# Designing a minibinder against a Pandoraea membrane protein

The target was a membrane protein from Pandoraea, possibly a single domain of it.

Target sequence: MEPECEKYVNPTPVAAATSAPVKRITLDASLLFGFNQFALSDLRPEGRAKLDSIAASLGDNVAHGERIKVAGYTDRIGSQAYNQQLSLHRAQTVRDYFASRGIDAHRIDAVGMGSANPVSSECPDGRSTAAVQCLAVDRRVTIETVPVVASQPH

Starting binder: DDDDFSSEPEREVARFLREDLEEFKEYKDEEDRELLLKYIIGEVAFYASPKISYRRLRRIVRKVFREKGVSKKVLRKALRRLRKMKRSLDEQ

Folding the sequences together gives this model.
Amino acid sequence: MEPECEKYVNPTPVAAATSAPVKRITLDASLLFGFNQFALSDLRPEGRAKLDSIAASLGDNVAHGERIKVAGYTDRIGSQAYNQQLSLHRAQTVRDYFASRGIDAHRIDAVGMGSANPVSSECPDGRSTAAVQCLAVDRRVTIETVPVVASQPH
Amino acid sequence: DDDDFSSEPEREVARFLREDLEEFKEYKDEEDRELLLKYIIGEVAFYASPKISYRRLRRIVRKVFREKGVSKKVLRKALRRLRKMKRSLDEQ
């Protein structure tokens, strides 16, 4: 693909192209960790396998200057401080795991979102087993690419 | 003086642990009680790190669990979970 002239004009010296699509992957926390678990040694084998696959797919994004955002989430059960810390530690563990697989850790932002942005609905009040099972979808880790605006290719 | 061993963080752990164990007693289902216990221990571990050493935290937990009549089997399980979590948090 090296025509005699570029087909498109844009304010940069490269051909006119849109930004690469943002990758967004959501993993159930239970795939990665057991209850209250967050340490690197706690990662379940199938969770590690899934993270290995994701890490392999992210290599090109990081090579093109993109950053990776890892966000941890909890359900609403427990204190705000507990949920914030658990979600942050889980996000940090995923970041550390990606680093162990060769992704530059300085390109990975880990954030704990606590119980923000719930996706469950119509779950029982309290903290019975039924409520916790209903809230399971809120317990998650998200991994997404963040385009670098100043160096974003078209 | 034993009161000198009880810093403000230690008093707070004892206070909310007592409150949470009253709720624990209200649950009839053993699965629900086990799940609530896991949440309680998680909150204790995250609040206490790094403010309270595991050894001091273990003493508080033992005292309050015995005071509230929690069985030795449940206490041992709770302390095992607490030790693992506290070690992981303190290594951060």
């Amino acid at each position: 693909m090296e025509p005699e002239c570029e087909k498109y004009v844009n304010p940069t010296p490269v051909a006119a192209a849109t930004s690469a699509p943002v990758k967004r992957i959501t993993l159930d926390a239970s795939l990665l960790f057991g209850f209250n678990q967050f340490a690197l040694s706690d990662l379940r084998p199938e969770g590690r396998a899934k993270l290995d696959s994701i890490a392999a797919s992210l290599g090109d994004n990081v090579a093109h200057g993109e950053r990776i955002k890892v966000a941890g989430y909890t359900d609403r059960i427990g204190s705000q401080a507990y949920n914030q810390q658990l979600s942050l530690h889980r996000a940090q563990t995923v970041r550390d795991y990606f680093a162990s697989r060769g992704i530059d850790a300085h390109r990975i932002d880990a954030v704990g979102m606590g119980s923000a942005n719930p996706v469950s609905s119509e779950c029982p009040d309290g903290r019975s087993t039924a409520a916790v099972q209903c809230l399971a979808v809120d317990r998650r880790v998200t991994i997404e690419t963040v385009p670098v605006v100043a160096s974003q290719p078209h | 003086d034993d009161d000198d061993f009880s810093s403000e963080p230690e008093r707070e752990v004892a206070r909310f642990l007592r409150e949470d164990l009253e709720e624990f007693k209200e649950y009839k289902d053993e699965e629900d009680r086990e799940l609530l216990l896991k949440y309680i221990i998680g909150e204790v571990a995250f609040y206490a790190s790094p403010k309270i050493s595991y050894r001091r935290l273990r003493r508080i937990v033992r005292k309050v669990f015995r005071e509230k009549g929690v069985s030795k089997k449940v206490l041992r399980k709770a302390l095992r979970r607490l030790r693992k979590m506290k070690r992981s948090l303190d290594e951060q």

All structures and changes in binding described here were computed predictions, not laboratory measurements.

## Around the target's Tyr82 and Asn36

The first candidate put lysine in place of Glu43, which lay in the binder's second helix against the target's Tyr82. Given this mutation, the binder was predicted to bind far worse. No reliable pose emerged, suggesting that the site suited an acid better than a base. The starting binder remained the parent sequence.

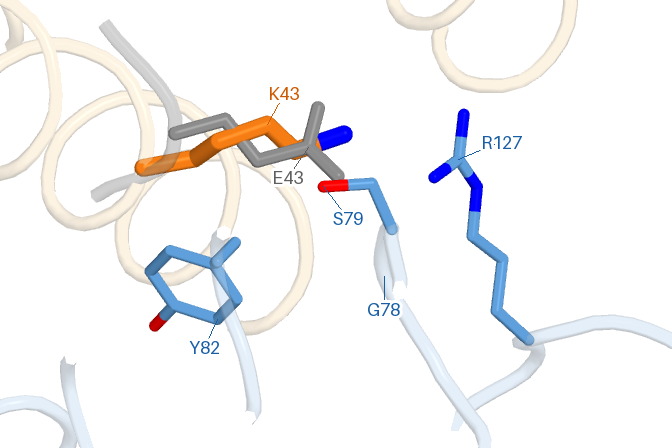
Lysine in place of Glu43 near the target's Ser79 and Tyr82, with the old side chain gray, the new one orange and target residues blue. The close-ups each come from a single predicted structure, whose polar contacts are dashed; the description keeps to bonds found in a majority of the models.

Next came isoleucine in place of Met85, a fourth-helix residue resting on the target's Asn36. The complex was predicted to be tighter, and this became the parent sequence. Ile85 touched the same residue, so the contacts did not explain the gain, though a less flexible side chain may have helped.

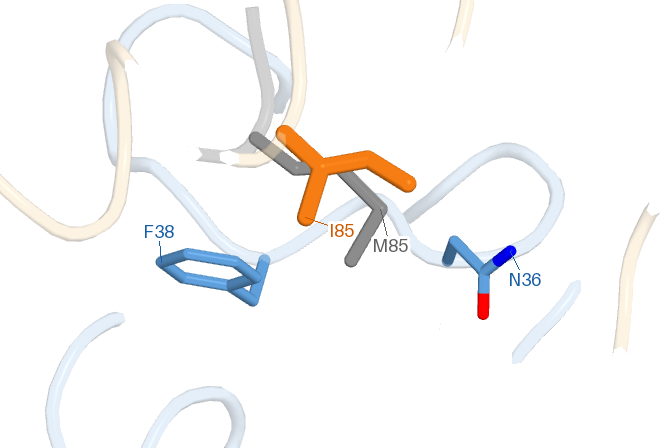
Isoleucine in place of Met85, beside the target's Asn36 and Phe38.

Tyrosine was then tried in place of Glu43, which now hydrogen-bonded to the target's Ser79 backbone and touched Tyr82. Once this mutation was made, the modelled grip was far looser. The ring lay against both residues without the hydrogen bond, apparently a poor substitute for a carboxylate.

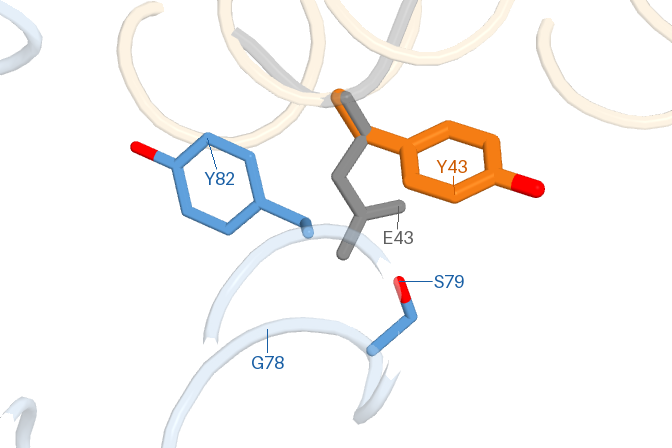
Tyrosine in place of Glu43, near the target's Gly78, Ser79 and Tyr82.

Another candidate combined isoleucine in place of Glu43 with methionine in place of Phe46, whose ring nestled among the target's Phe38, Tyr82, Gln85 and Leu86. Following these mutations, the target was expected to be bound worse. Met46 kept those neighbours, while Ile43 touched Gly78 and Tyr82 but lost the Ser79 bond. Losing either the acid or the ring could have been responsible.

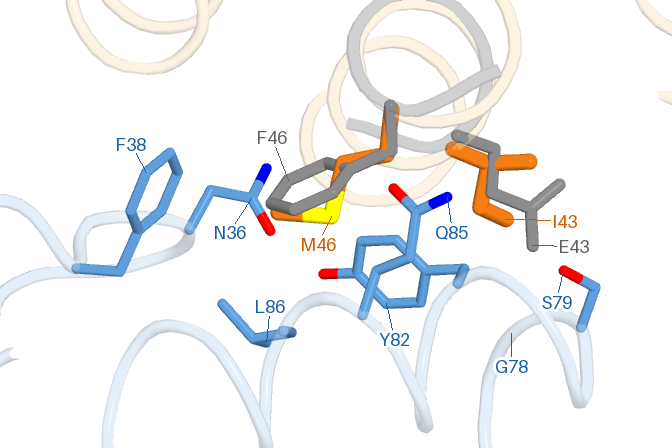
Isoleucine in place of Glu43 and methionine in place of Phe46, by the target's Phe38, Ser79, Tyr82 and Leu86.

## From the target's Arg127 and Thr129 to Phe38

Threonine in place of Glu31, which touched the target's Thr129, was paired with glutamate in place of Lys84, which touched Gln37 and formed a salt bridge with Asp42. Against the target, this variant showed about the same predicted affinity and was not kept. Thr31 still met Thr129, but Glu84 had no lasting contact, hinting that the salt bridge was dispensable.

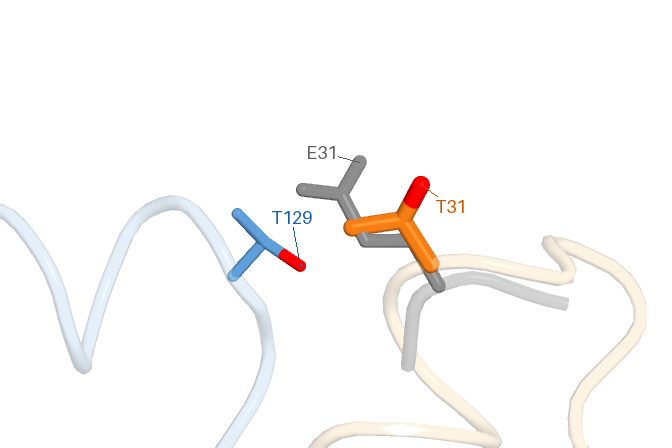
Threonine in place of Glu31, beside the target's Thr129.

Asparagine came next, in place of Tyr27, a loop residue that only grazed the target's Arg127. Under this variant, the computed interaction was essentially unaffected, and the parent sequence stood. Asn27 made no persistent contact, so the ring had probably contributed little.

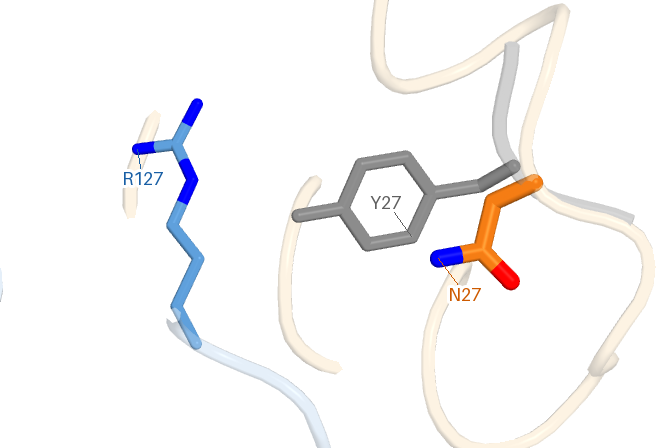
Asparagine in place of Tyr27, near the target's Arg127.

The following candidate had tyrosine in place of Glu31, the neighbour of the target's Thr129. Given this ring, the binder was expected to bind worse. Tyr31 merely brushed Thr129, although the binder's Glu43 gained contact with Ser79. The position seemingly offered no pocket for a large aromatic group.

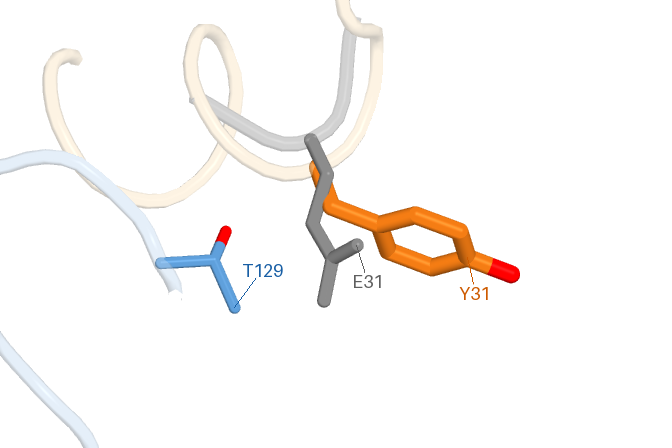
Tyrosine in place of Glu31, near the target's Thr129.

Isoleucine in place of Phe46 was combined with lysine in place of Ser88; both old residues touched the target's Phe38, and Phe46 also met Tyr82, Gln85 and Leu86. The complex was predicted to be far weaker, with no dependable pose. Isoleucine may have filled the ring's space poorly, or lysine may have crowded Phe38.

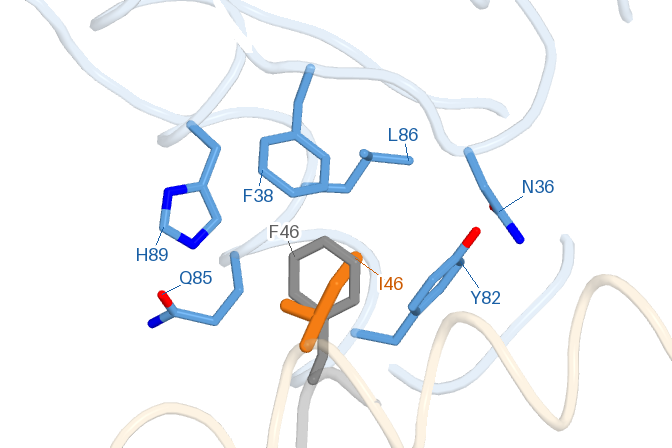
Isoleucine in place of Phe46, among the target's Phe38, Tyr82, Gln85, Leu86 and His89.

Aspartate in place of Glu23 shortened a first-helix side chain that formed a salt bridge with the target's Arg127. Once it was made, the modelled grip tightened, and the candidate became the parent sequence. Asp23 itself had no stable contact. Elsewhere, the binder's Arg81 gained hydrogen bonds to Asn36 and the Phe35 backbone, and Glu43 settled against Ser79, while Leu35 lost contact with Phe35 and Lys38 lost its backbone bond to Asn36. The benefit may have come indirectly, through a shift in seating.

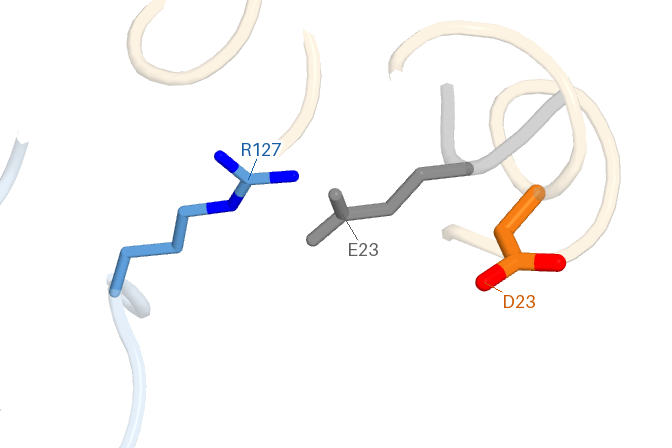
Aspartate in place of Glu23, near the target's Arg127.

Glutamine was tried in place of Leu36, which leaned on the target's Arg127. Following this mutation, the target was predicted to be bound worse. Gln36 added hydrogen bonds to Arg127 and its backbone, but the binder's Asp32 lost contact with Ser128, and Glu43 with Ser79. The new bonds perhaps failed to repay the cost of shielding an amide from water.

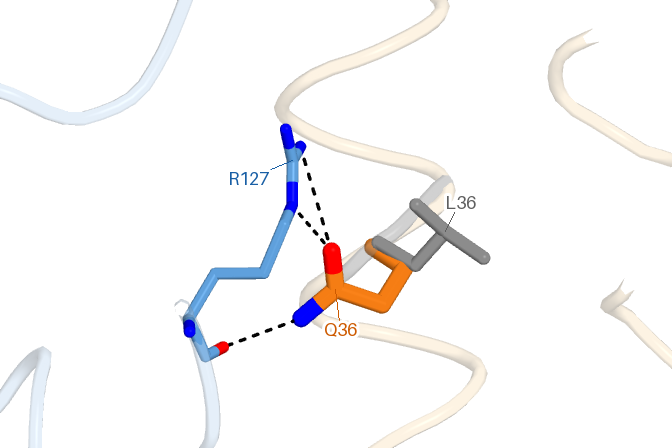
Glutamine in place of Leu36, against the target's Arg127.

## The target's surface from Phe35 to Asp42

One candidate placed arginine in place of Lys84, the partner of the target's Gln37 and Asp42. This variant showed no real change in computed affinity and was set aside. Arg84 only skimmed Gln37 and formed no salt bridge, again suggesting that the charge pair mattered little.

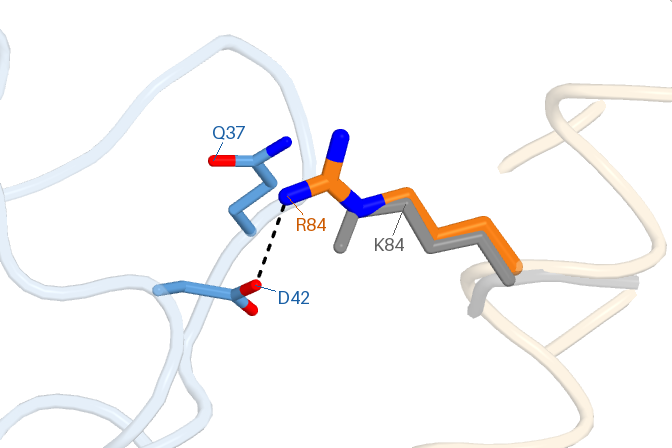
Arginine in place of Lys84, near the target's Gln37 and Asp42.

Phenylalanine then stood in place of the binder's Leu35, which touched the target's Thr129 and Val132. Under this variant, the predicted interaction was about the same, so leucine stayed. The ring kept both contacts and reached the target's Phe35, and the binder gained backbone bonds to Thr129 and Asn36. Either nonpolar side chain seemed adequate.

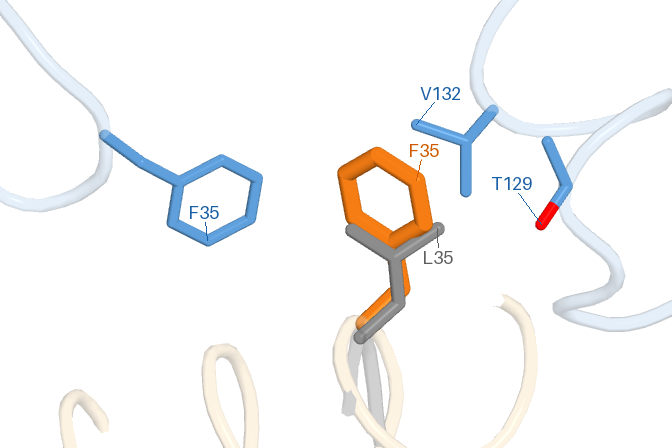
Phenylalanine in place of the binder's Leu35, among the target's Phe35, Thr129 and Val132.

Isoleucine was introduced in place of Arg81, the fourth-helix residue hydrogen-bonded to the target's Asn36 and Phe35 backbone. Given this mutation, the binder was expected to bind far worse. Ile81 found no regular partner, although the binder's Asp23 gained a salt bridge with Arg127. A hydrophobic group may have been ill suited to these polar surroundings.

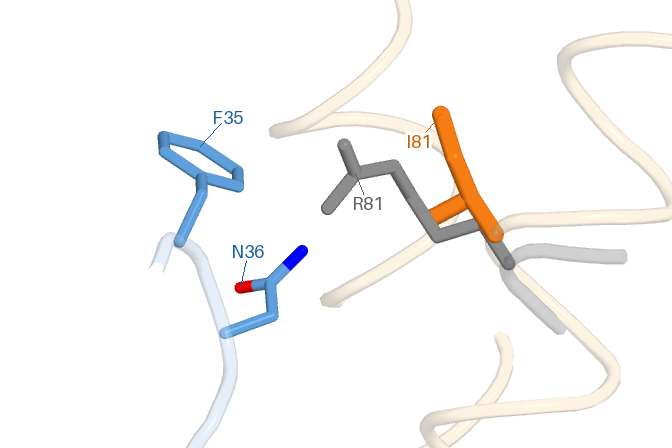
Isoleucine in place of Arg81, near the target's Phe35 and Asn36.

Phenylalanine in place of Arg81 altered the same link to the target's Phe35 and Asn36. The complex was modelled as far less tight. Phe81 made no lasting contact, and amid other shifts the binder's Glu31 and Leu35 left Thr129 and Lys84 parted from Asp42. This too suggested a preference for a polar side chain.

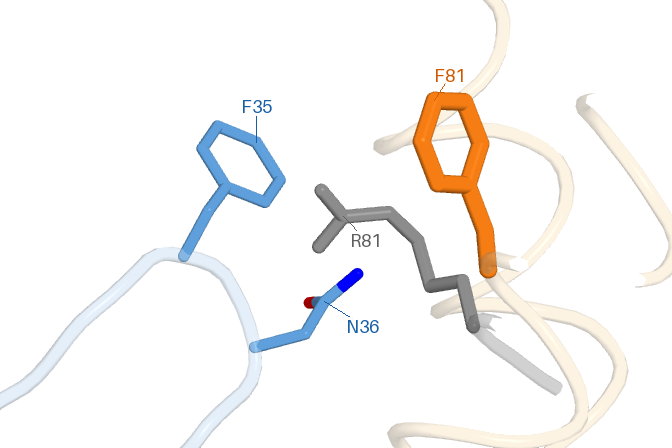
Phenylalanine in place of Arg81, near the target's Phe35 and Asn36.

## The target's His89 and neighbouring aromatic residues

Aspartate in place of Glu31, beside the target's Thr129, accompanied serine in place of the binder's terminal Gln92, which hydrogen-bonded to His89. Once both were made, the predicted grip was about as tight as before, and neither was retained. Both shorter side chains only grazed their partners, implying that the original contacts added little.

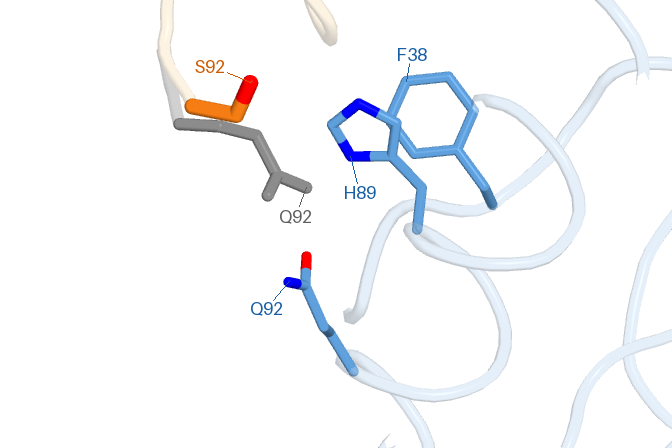
Serine in place of the binder's Gln92, near the target's Phe38, His89 and Gln92.

The next candidate had phenylalanine in place of Lys38, which lay on the target's Phe35, and tyrosine in place of Gly42, which lightly touched Asn36 and Tyr82. Following these mutations, the target was expected to be bound far worse. No credible pose was found. A ring may have clashed where glycine had allowed close approach, but the two effects could not be separated.

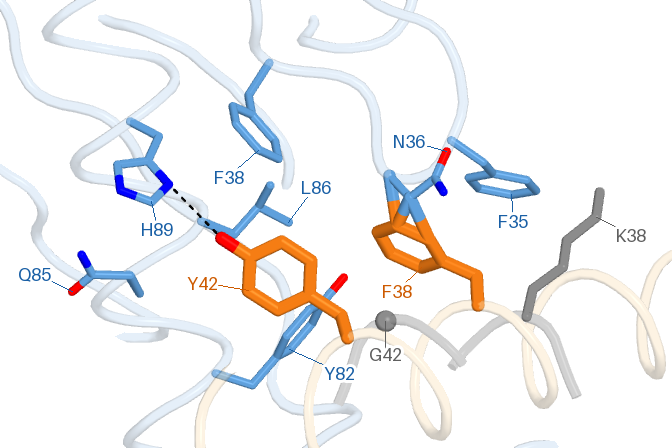
Phenylalanine in place of Lys38 and tyrosine in place of Gly42, near the target's Phe35, Asn36 and Tyr82.

Glutamate in place of Arg81, bonded to the target's Phe35 and Asn36, came with methionine in place of the binder's Gln92, bonded to His89. This variant showed a gain in predicted affinity and became the parent sequence. Met92 lay against Phe38 and His89, while Glu81 had no steady partner. The binder's Leu35 regained Phe35, and Lys38 its bond to Asn36. Methionine's nonpolar contact was a plausible cause, though neither mutation was tested alone. Arginine's hydrogen bonds were evidently not essential here.

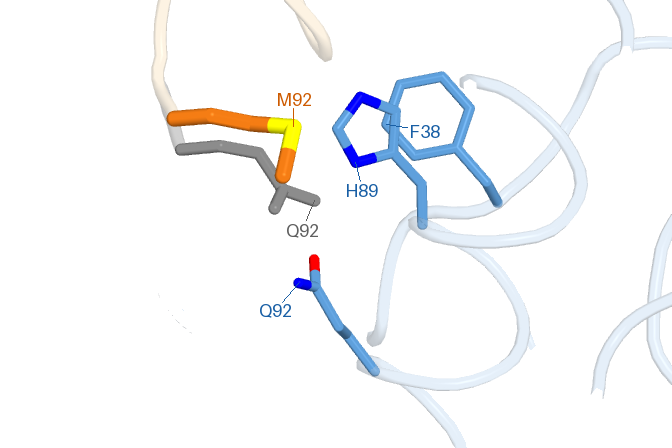
Methionine in place of the binder's Gln92, near the target's Phe38, His89 and Gln92.

Leucine in place of Tyr39 was combined with asparagine in place of Glu43. Tyr39 touched the target's Phe35, Ile77 and Val132 and hydrogen-bonded to Asp75, while Glu43 met Gly78, Ser79 and Tyr82. Under this variant, the computed interaction was strongly disfavoured. Leu39 kept only Phe35 and Ile77; Asn43 preserved the Ser79 bond and Tyr82 contact but lacked a charge. Losing tyrosine's reach and hydroxyl, the acid, or both probably accounted for the decline.

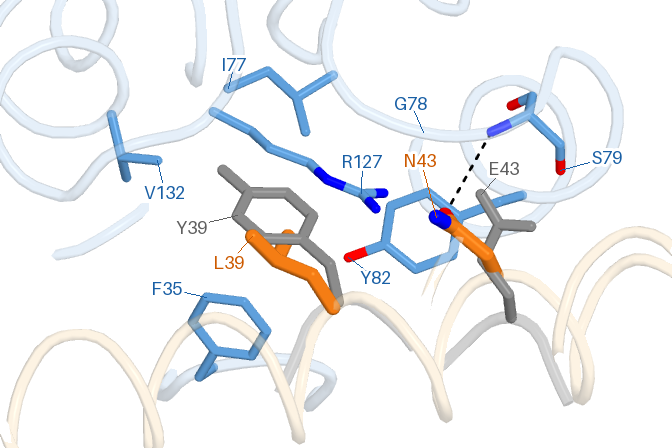
Leucine in place of Tyr39 and asparagine in place of Glu43, by the target's Phe35, Ile77, Ser79, Tyr82 and Val132.

## The interface as a whole

The best design carried Asp23, Glu81, Ile85 and Met92. It had a confidently modelled interface and was predicted to bind far better than the starting binder.

Final binder: DDDDFSSEPEREVARFLREDLEDFKEYKDEEDRELLLKYIIGEVAFYASPKISYRRLRRIVRKVFREKGVSKKVLRKALRELRKIKRSLDEM

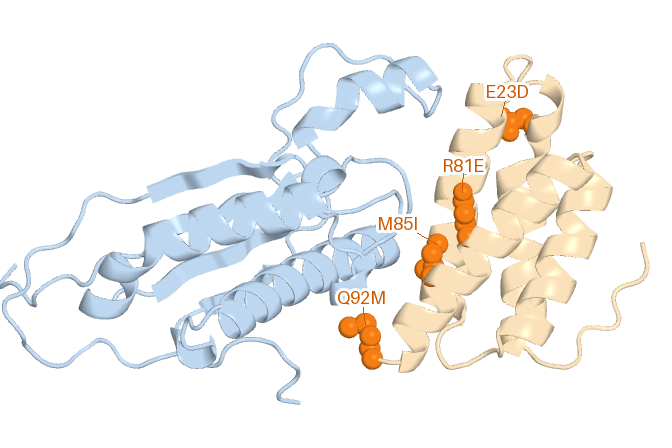
The final complex, with the target pale blue, the binder pale orange and side chains that differ from the start as orange spheres.

The predictions favoured a second helix presenting glutamate at position 43 to the target's Ser79 and Tyr82, leucine at 36 to Arg127, and leucine or phenylalanine at 35 to Thr129 and Val132. They also supported keeping Tyr39 against the target's Asp75 and Ile77, Phe46 between Phe38 and Tyr82, and Lys38, Gly42 and Ser88, although these were only mutated in pairs. The binder's Asp20 and Asp32, never varied, supplied polar links to Arg127 and Thr129.

Elsewhere, the models preferred aspartate at binder position 23, isoleucine at 85 against the target's Asn36, and methionine at 92 over Phe38 and His89, alongside glutamate at 81. Positions 27 and 84 tolerated the substitutions tried. The changes they disfavoured were removal of the acid at 43, isoleucine or phenylalanine at 81, tyrosine at 31, glutamine at 36, and paired rings at 38 and 42.